Scientist: The target is a ribosomal subunit interface protein from the Bacteroidota/Chlorobiota group, possibly just one domain of it. Its sequence is: MKTTFTARHFECSQDLKEFSLSSVEKLEQFFDKIIVCDIVLQPGQDDDNPAIAELNVKVPKTLINVKEEAPSYEQAIGTAVDTAVRQLRKYKSKHFEHY

The starting design is a 94-residue minibinder: GPPPGYYYRLLINAGMDKKIAKKVIEIAKRLFPNAKVRGNMIVIRAKTEKELKEMKEKFVKEAKKELKNVKSLKEIIEGETDNLAYVNYPSKKQ

Predicted structure:
Amino acid sequence: MKTTFTARHFECSQDLKEFSLSSVEKLEQFFDKIIVCDIVLQPGQDDDNPAIAELNVKVPKTLINVKEEAPSYEQAIGTAVDTAVRQLRKYKSKHFEHY
Amino acid sequence: GPPPGYYYRLLINAGMDKKIAKKVIEIAKRLFPNAKVRGNMIVIRAKTEKELKEMKEKFVKEAKKELKNVKSLKEIIEGETDNLAYVNYPSKKQ
């Protein structure tokens, strides 16, 4: 799985980058045909949920896009990964249920 | 000026090390009584770009003073955009 990381409008710490990259590794556990996983972090406009994490998960024939807002980037990434896992399960059931 | 829909804000990521994060939050709340804490993120609004830069400088100066004995202080990452100042503290909790 090819993974990219982008921080928009802020300078991301190495620890947060490593956490983000590590967090998406479990997507590969659920589906080994992921082509690309793009991680985008950016600040949001809501002071109560100032951190935005977006995952763009490219799989055969489909792009899974997940965008989550949370009080921290770590929390936003965790929720985004969980949502992406659920969407990958639906995708697998729809396209690969008899393998 | 800031892009549409953005505010002048100082965002402080206190990181995932609980002891360092607690100190960072205490410093921010002491310097900025209106600071809003959400998880490990601290948000302080500013009215102008000048005020934002002054708040960032004030916070960084105080944080470096109070955290000078923390091994990871050199790894504090600072950033700015037109309407956002951002300070990270490394999280090395294992």
């Amino acid at each position: 799985m090819k993974t990219t990381f982008t921080a928009r409008h802020f300078e991301c710490s190495q620890d947060l980058k490593e956490f983000s990259l590590s967090s998406v590794e479990k997507l590969e556990q659920f589906f080994d045909k992921i082509i690309v996983c793009d991680i985008v972090l950016q600040p949001g406009q809501d002071d109560d949920n100032p951190a935005i994490a977006e995952l763009n998960v490219k799989v055969p024939k489909t792009l899974i896009n997940v965008k989550e807002e949370a009080p921290s980037y770590e929390q936003a990434i965790g929720t985004a990964v969980d949502t992406a896992v659920r969407q990958l399960r639906k995708y697998k059931s729809k396209h690969f249920e008899h393998y | 000026g800031p892009p549409p829909g953005y505010y002048y804000r100082l965002l402080i990521n206190a990181g995932m090390d609980k002891k360092i994060a607690k100190k960072v939050i205490e410093i921010a709340k002491r310097l900025f009584p209106n600071a809003k804490v959400r998880g490990n993120m601290i948000v302080i609004r500013a009215k102008t770009e000048k005020e934002l830069k002054e708040m960032k400088e004030k916070f960084v100066k105080e944080a470096k003073k109070e955290l000078k004995n923390v091994k990871s202080l050199k790894e504090i990452i600072e950033g700015e955009t037109d309407n956002l100042a951002y300070v990270n503290y490394p999280s090395k909790k294992q």

How does it sit on the target?

Colleague: The predictions give it no reliable placement. Every structure here, and every verdict on whether binding rises, falls or holds, is computed rather than measured.

Scientist: Then p.Gly39Ala, in a binder loop, has no contacts to go on. Describe the change in predicted affinity.

Colleague: Predicted affinity falls. This candidate has no settled position either, so contacts cannot say why.

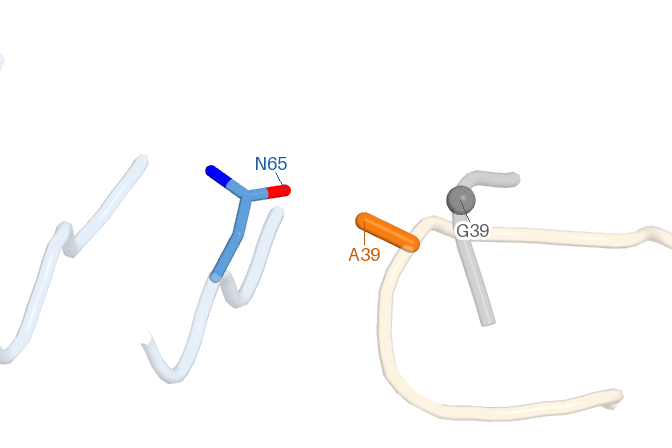
Close-up of p.Gly39Ala with target Asn65, the old binder laid onto the new pose, showing the old side chain in gray, the new in orange and target residues in blue. Throughout, dashed lines are the polar contacts of just the one model drawn; the description keeps to bonds found in a majority of the models.

Scientist: Would p.Tyr89Phe, in the binder's fifth strand, hurt its grip?

Colleague: Yes, it is predicted to weaken binding. With the hydroxyl removed, the binder still cannot be placed reliably.

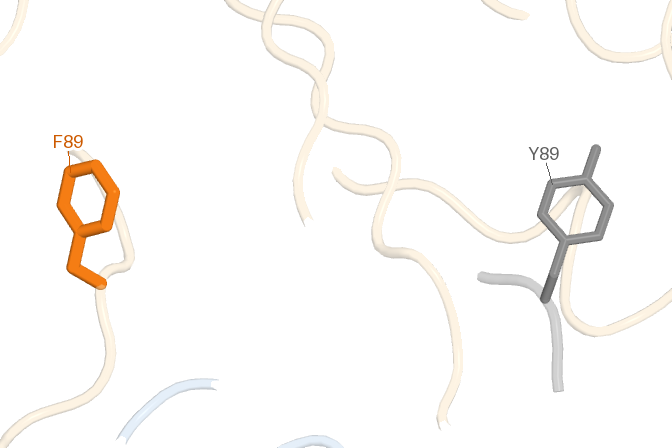
Close-up of p.Tyr89Phe, the old binder laid onto the new pose, with no target residue near enough to draw.

Scientist: After p.Arg9Met, in the first strand, does binding go down?

Colleague: Yes, predicted binding goes down, again with no dependable interface to explain it. The start remains the running best.

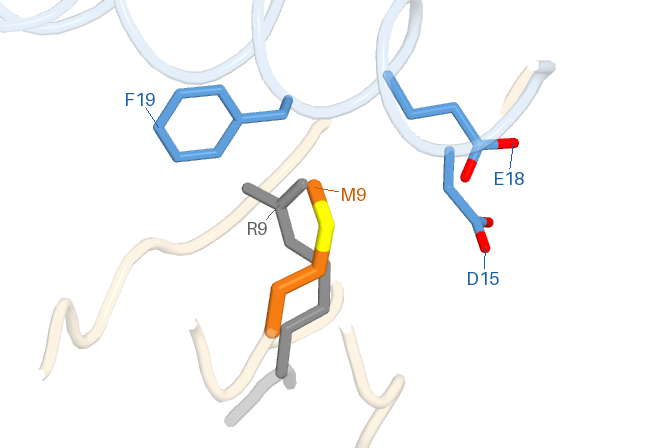
Close-up of p.Arg9Met with target Asp15, Glu18 and Phe19, the old binder laid onto the new pose.

Scientist: Can I order p.Tyr89Phe + p.Pro90Ser, both in the fifth strand, without worrying about losing binding?

Colleague: Yes, binding is expected to improve greatly, and this becomes the running best. The binder now has a defined position, with Phe89 grazing target Ser13, and Ser90 grazing target Ser13 and Asp15. Such light contacts hardly explain the gain. Proline lacks a backbone NH and often disrupts strands, so replacing it may let this strand settle. Phe89 alone did worse, but Ser90 is not tested alone, so the two may cooperate.

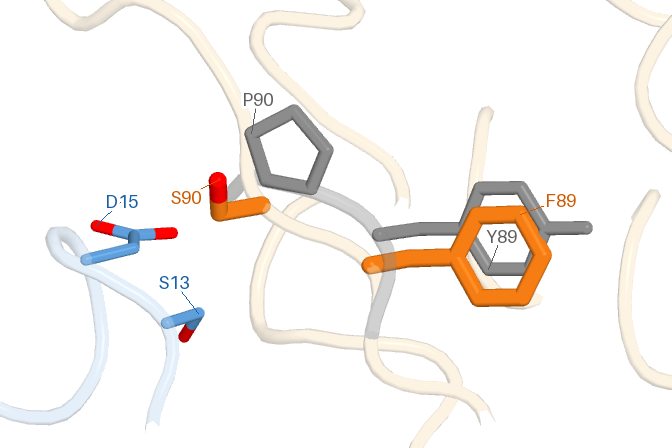
Close-up of p.Tyr89Phe + p.Pro90Ser with target Ser13 and Asp15.

Scientist: In that design, Tyr86 of the same strand rests against target Phe10 and Glu11 and hydrogen-bonds to the latter's backbone. Quick check on p.Tyr86Asp: gain, loss, or wash?

Colleague: A large predicted loss, and the placement becomes uncertain. Aspartate gives up the aromatic surface and puts a negative charge near a target glutamate, and both probably hurt.

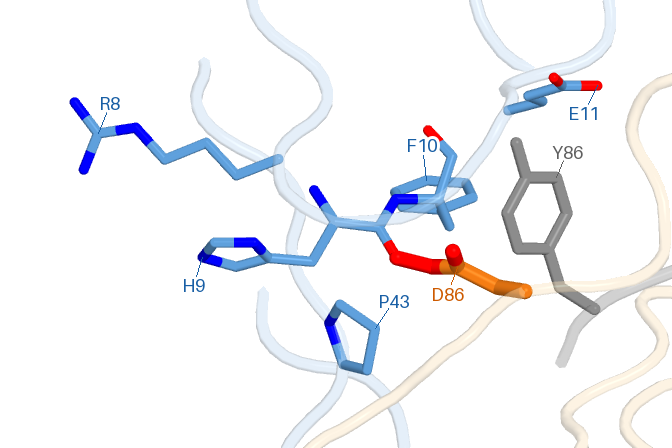
Close-up of p.Tyr86Asp with target Arg8, His9, Phe10, Glu11 and Pro43.

Scientist: Leu11, in the binder's first strand, lies against target Pro43. Arg38, in its second, touches target Asp48 and Pro71 and hydrogen-bonds to the Asp48 backbone. Describe the effect of p.Leu11Phe + p.Arg38Glu.

Colleague: Predicted affinity falls sharply, leaving no clear binding position. Reversing a charge beside an acidic target loop could cause repulsion, and phenylalanine could crowd the proline, but the effects cannot be separated.

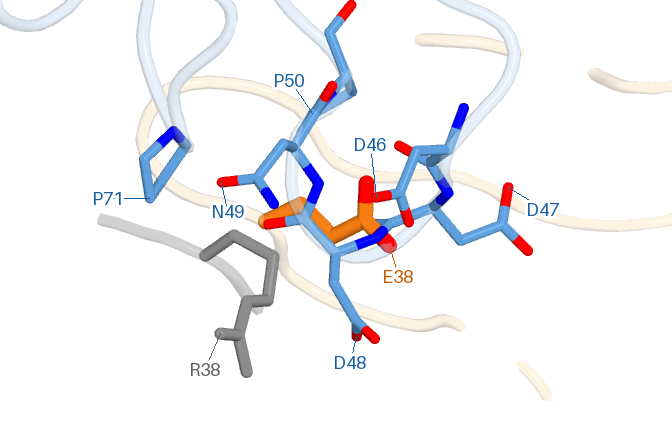
Close-up of p.Arg38Glu with target Asp46 through Pro50 and Pro71, the variant laid onto the earlier pose.

Scientist: Arg45, in the binder's third strand, forms a salt bridge with target Asp47. Would p.Arg45Met hurt the grip?

Colleague: Yes, modelled binding is much weaker, and the binder has no settled position. Methionine is long but uncharged, so the missing salt bridge is the likely cause.

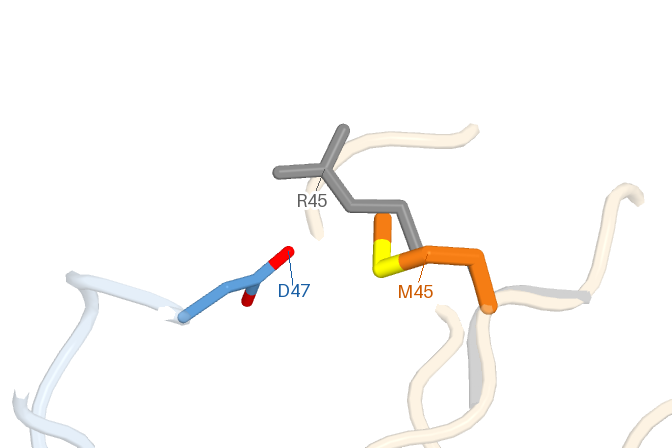
Close-up of p.Arg45Met with target Asp47, the variant laid onto the earlier pose.

Scientist: Back to binder Leu11, against target Pro43. Does binding go down after p.Leu11Met?

Colleague: No, predicted binding goes up, and Met11 joins the running best. It touches target Pro43 and also Pro50, perhaps because an unbranched, flexible chain can reach both rings. Elsewhere, binder Lys92 now contacts target Gln14 and Asp15, with a backbone hydrogen bond to the latter.

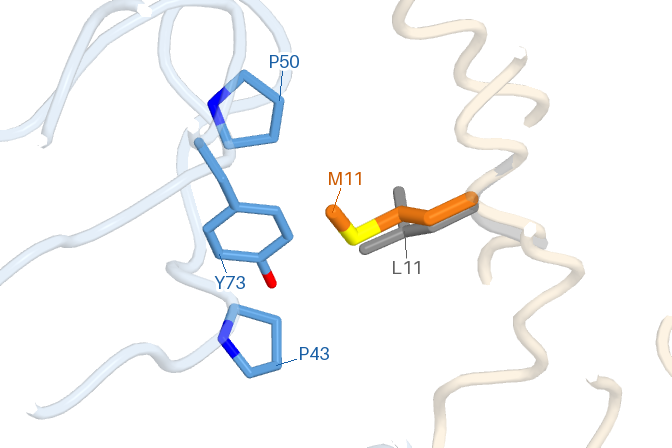
Close-up of p.Leu11Met with target Pro43, Pro50 and Tyr73.

Scientist: Asn13, in the binder's first strand, only brushes target Leu16, Tyr73 and Glu74. Can I safely order p.Asn13Phe?

Colleague: No, binding is expected to drop steeply, with no reliable placement. Light contact need not mean spare room, and the ring may be too large or too nonpolar here.

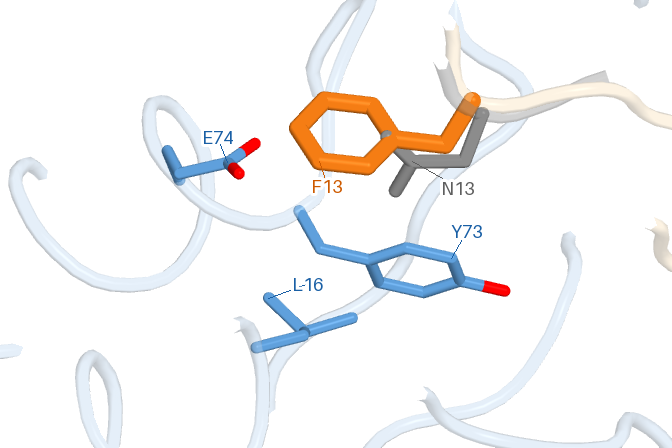
Close-up of p.Asn13Phe with target Leu16, Tyr73 and Glu74.

Scientist: Val43, in the binder's third strand, sits against target Asp47 and Pro50. Is p.Val43Phe a gain, loss, or wash?

Colleague: A large predicted loss. Phe43 keeps target Asp47 but loses Pro50, and the binder's Lys92 contacts disappear. Compact valine probably fits where a bulky ring cannot.

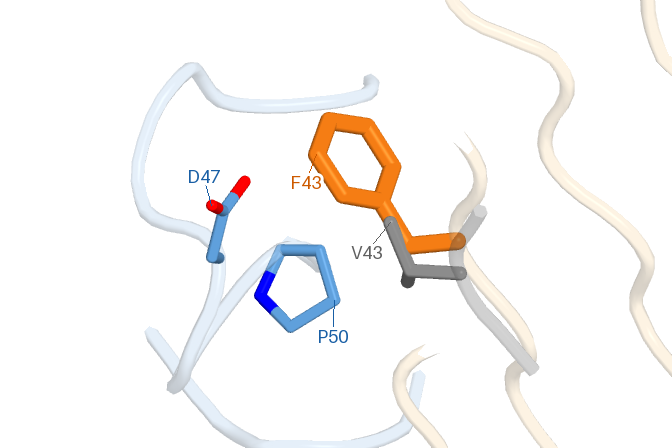
Close-up of p.Val43Phe with target Asp47 and Pro50.

Scientist: Binder Arg9 now hydrogen-bonds to the backbone of target Gly44, and binder Ser90 to target Asp15. Describe what p.Arg9His + p.Ser90Thr does.

Colleague: Predicted affinity falls a long way, and the binding position is unresolved. Histidine may be too short to reach that backbone, or threonine's extra methyl may interfere. Either or both could be responsible.

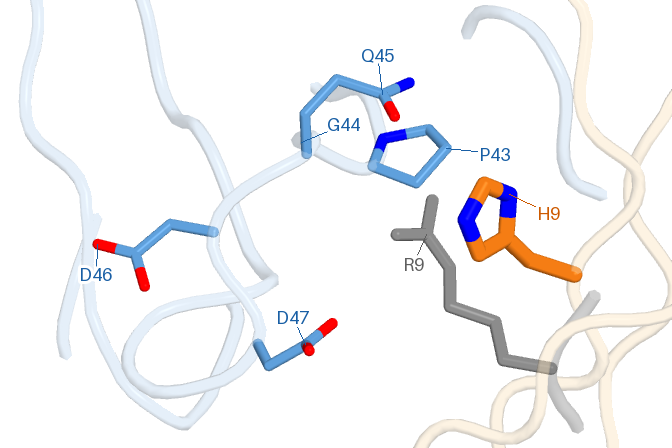
Close-up of p.Arg9His with target Pro43 through Asp47.

Scientist: Would p.Arg45Tyr hurt the grip? In the running best, that arginine both leans on target Asp47 and pairs with its charge.

Colleague: Yes, it is predicted to weaken binding severely, leaving no trustworthy placement. Tyrosine and methionine both do poorly here, which suggests the positive charge matters.

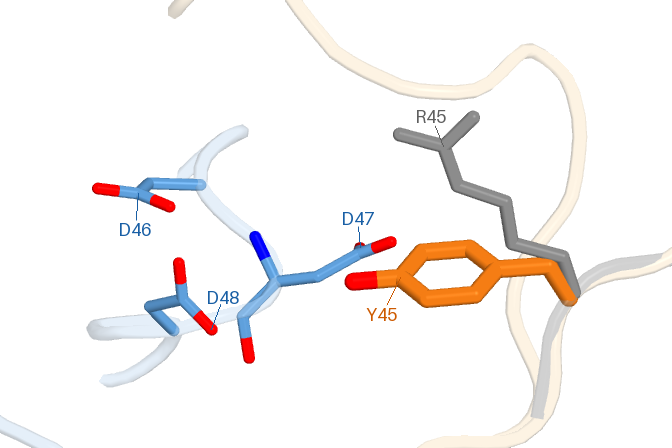
Close-up of p.Arg45Tyr with target Asp46, Asp47 and Asp48, the variant laid onto the earlier pose.

Scientist: Tyr6, in a binder loop, rests on target Gln45. After p.Tyr6Ser, does binding go down?

Colleague: Yes, computed binding goes down. Ser6 makes no consistent target contact, and the binder's Lys92 contacts are lost. Serine is probably too small to cover the surface the ring did.

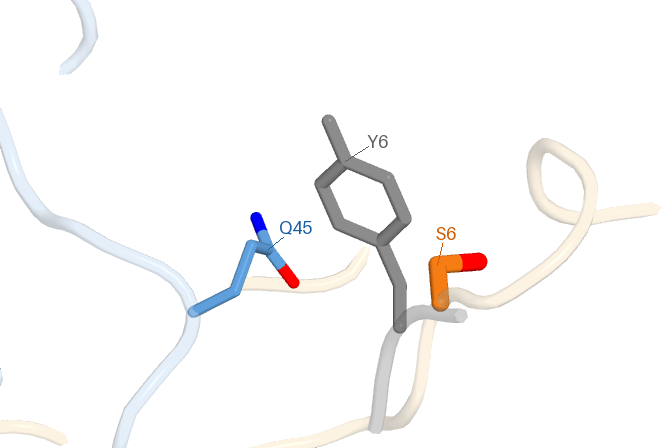
Close-up of p.Tyr6Ser with target Gln45.

Scientist: Asn88, in the binder's fifth strand, hydrogen-bonds to the backbone of target Glu11. Can I order p.Asn88His without losing binding?

Colleague: No, binding is expected to drop. His88 touches target Ser13 and Leu16, but the hydrogen bond goes, as do the binder's Lys92 contacts. The new packing apparently does not make up the difference.

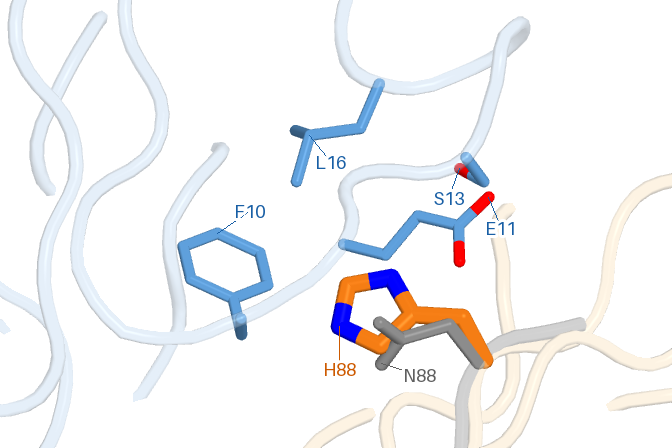
Close-up of p.Asn88His with target Phe10, Glu11, Ser13 and Leu16.

Scientist: The binder's loop residue Gly39 has no lasting target contact in the running best. Quick check on p.Gly39Ala in this background: gain, loss, or wash?

Colleague: A predicted gain, making this the running best. Ala39 meets target Pro71, plausibly adding a small hydrophobic contact. The same substitution hurt the starting design, so the methyl may help only once the binder is seated. The binder's Lys92 contacts vanish here too, which suggests they are dispensable.

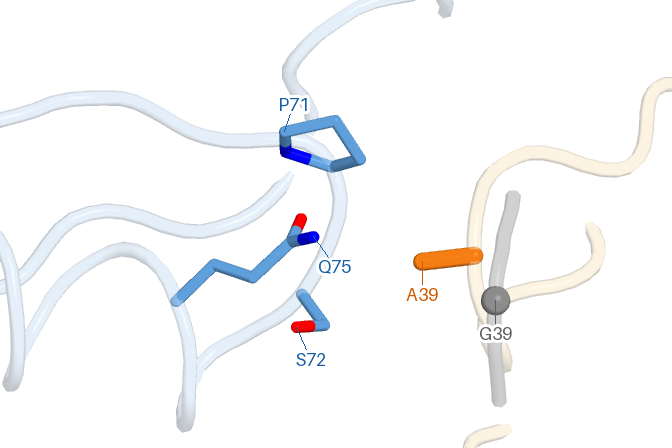
Close-up of p.Gly39Ala with target Pro71, Ser72 and Gln75.

Scientist: Binder Asn88 still bonds to the backbone of target Glu11. Describe the change from p.Asn88Ile.

Colleague: Predicted affinity falls sharply. Ile88 touches target Phe10 and binder Arg38 gains contact with target Asp48, but binder Ser91 loses a hydrogen bond to target Asp15. Neither isoleucine nor histidine keeps asparagine's bond to the backbone, so that bond probably matters more than added packing.

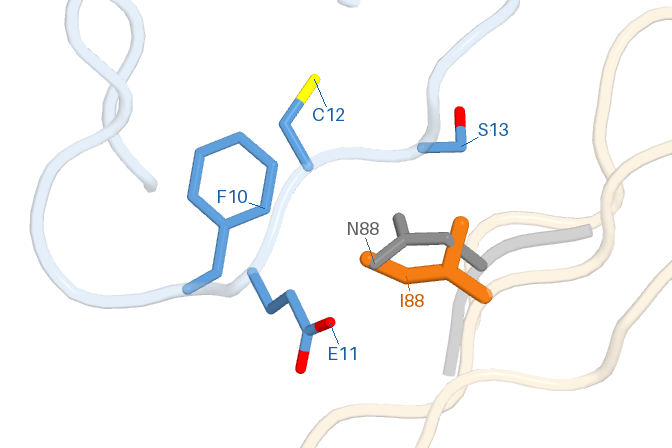
Close-up of p.Asn88Ile with target Phe10, Glu11, Cys12 and Ser13.

Scientist: Binder Arg45 keeps its salt bridge to target Asp47, and Ile77, in the binder's fourth strand, lies against target Glu11 and Ser13. Would p.Arg45Thr + p.Ile77Leu hurt the grip?

Colleague: Yes, modelled binding is far weaker and the placement is uncertain. Losing the charge fits the other Arg45 results, though leucine's different branching may contribute.

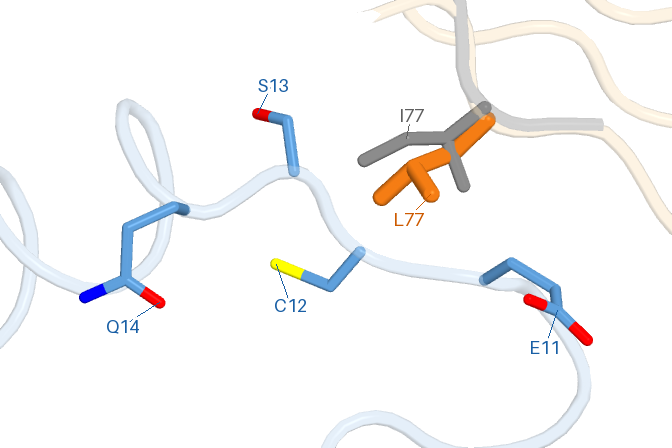
Close-up of p.Ile77Leu with target Glu11 through Gln14, the variant laid onto the earlier pose.

Scientist: Binder Arg9 still bonds to the backbone of target Gly44, while Met16, in a binder loop, nestles against target Phe19 and Glu74. After p.Arg9His + p.Met16Tyr, does binding go down?

Colleague: Yes, predicted binding goes far down, with no dependable position. Both candidates carrying His9 fare badly, which casts suspicion on it, but it is never tested alone. A rigid tyrosine might also fit poorly in methionine's place.

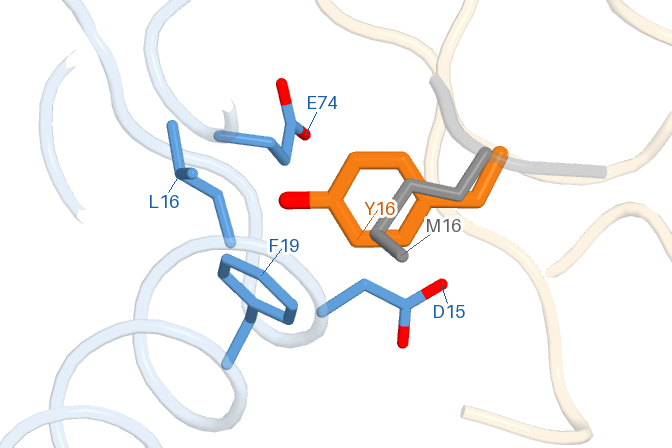
Close-up of p.Met16Tyr with target Asp15, Leu16, Phe19 and Glu74, the variant laid onto the earlier pose.

Scientist: Which candidate is best overall?

Colleague: The one carrying p.Leu11Met + p.Gly39Ala + p.Tyr89Phe + p.Pro90Ser. It ranks far above the start in predicted binding, and its interface is modelled with confidence. Its sequence is: GPPPGYYYRLMINAGMDKKIAKKVIEIAKRLFPNAKVRANMIVIRAKTEKELKEMKEKFVKEAKKELKNVKSLKEIIEGETDNLAYVNFSSKKQ

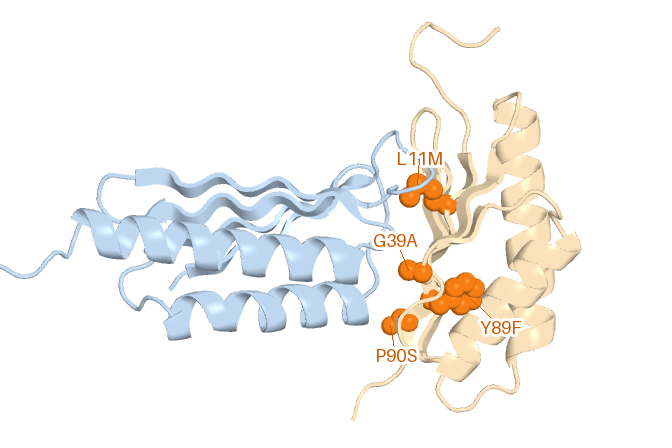
The whole final complex, with the target in pale blue, the binder in pale orange and side chains that differ from the start as orange spheres.

Scientist: What does this target want from a binder?

Colleague: The predictions favor compact or flexible nonpolar side chains on the target's prolines. Binder Met11 and Leu84 cover target Pro43, binder Met11, Met41 and Val43 meet target Pro50, and binder Ala39 and Met41, along with Arg38, meet target Pro71. Beside the acidic loop they favor positive charge, with binder Arg45 pairing with target Asp47 and binder Lys36 with target Asp48.

They also favor well-placed hydrogen bonds: binder Arg9 and Asn88 to the target backbone at Gly44 and Glu11 respectively, and binder Ser91 to target Asp15. Further packing comes from the binder's aromatic Tyr86 on target Phe10, its Ile77 on target Glu11 and Ser13, and its Met16 on target Phe19 and Glu74.

In the binder, the predictions argue against neutralizing Arg45, putting phenylalanine at position 13 or 43, swapping Tyr6 or Tyr86 for small polar residues, trading Asn88's hydrogen bond for packing and, probably, leaving proline at position 90.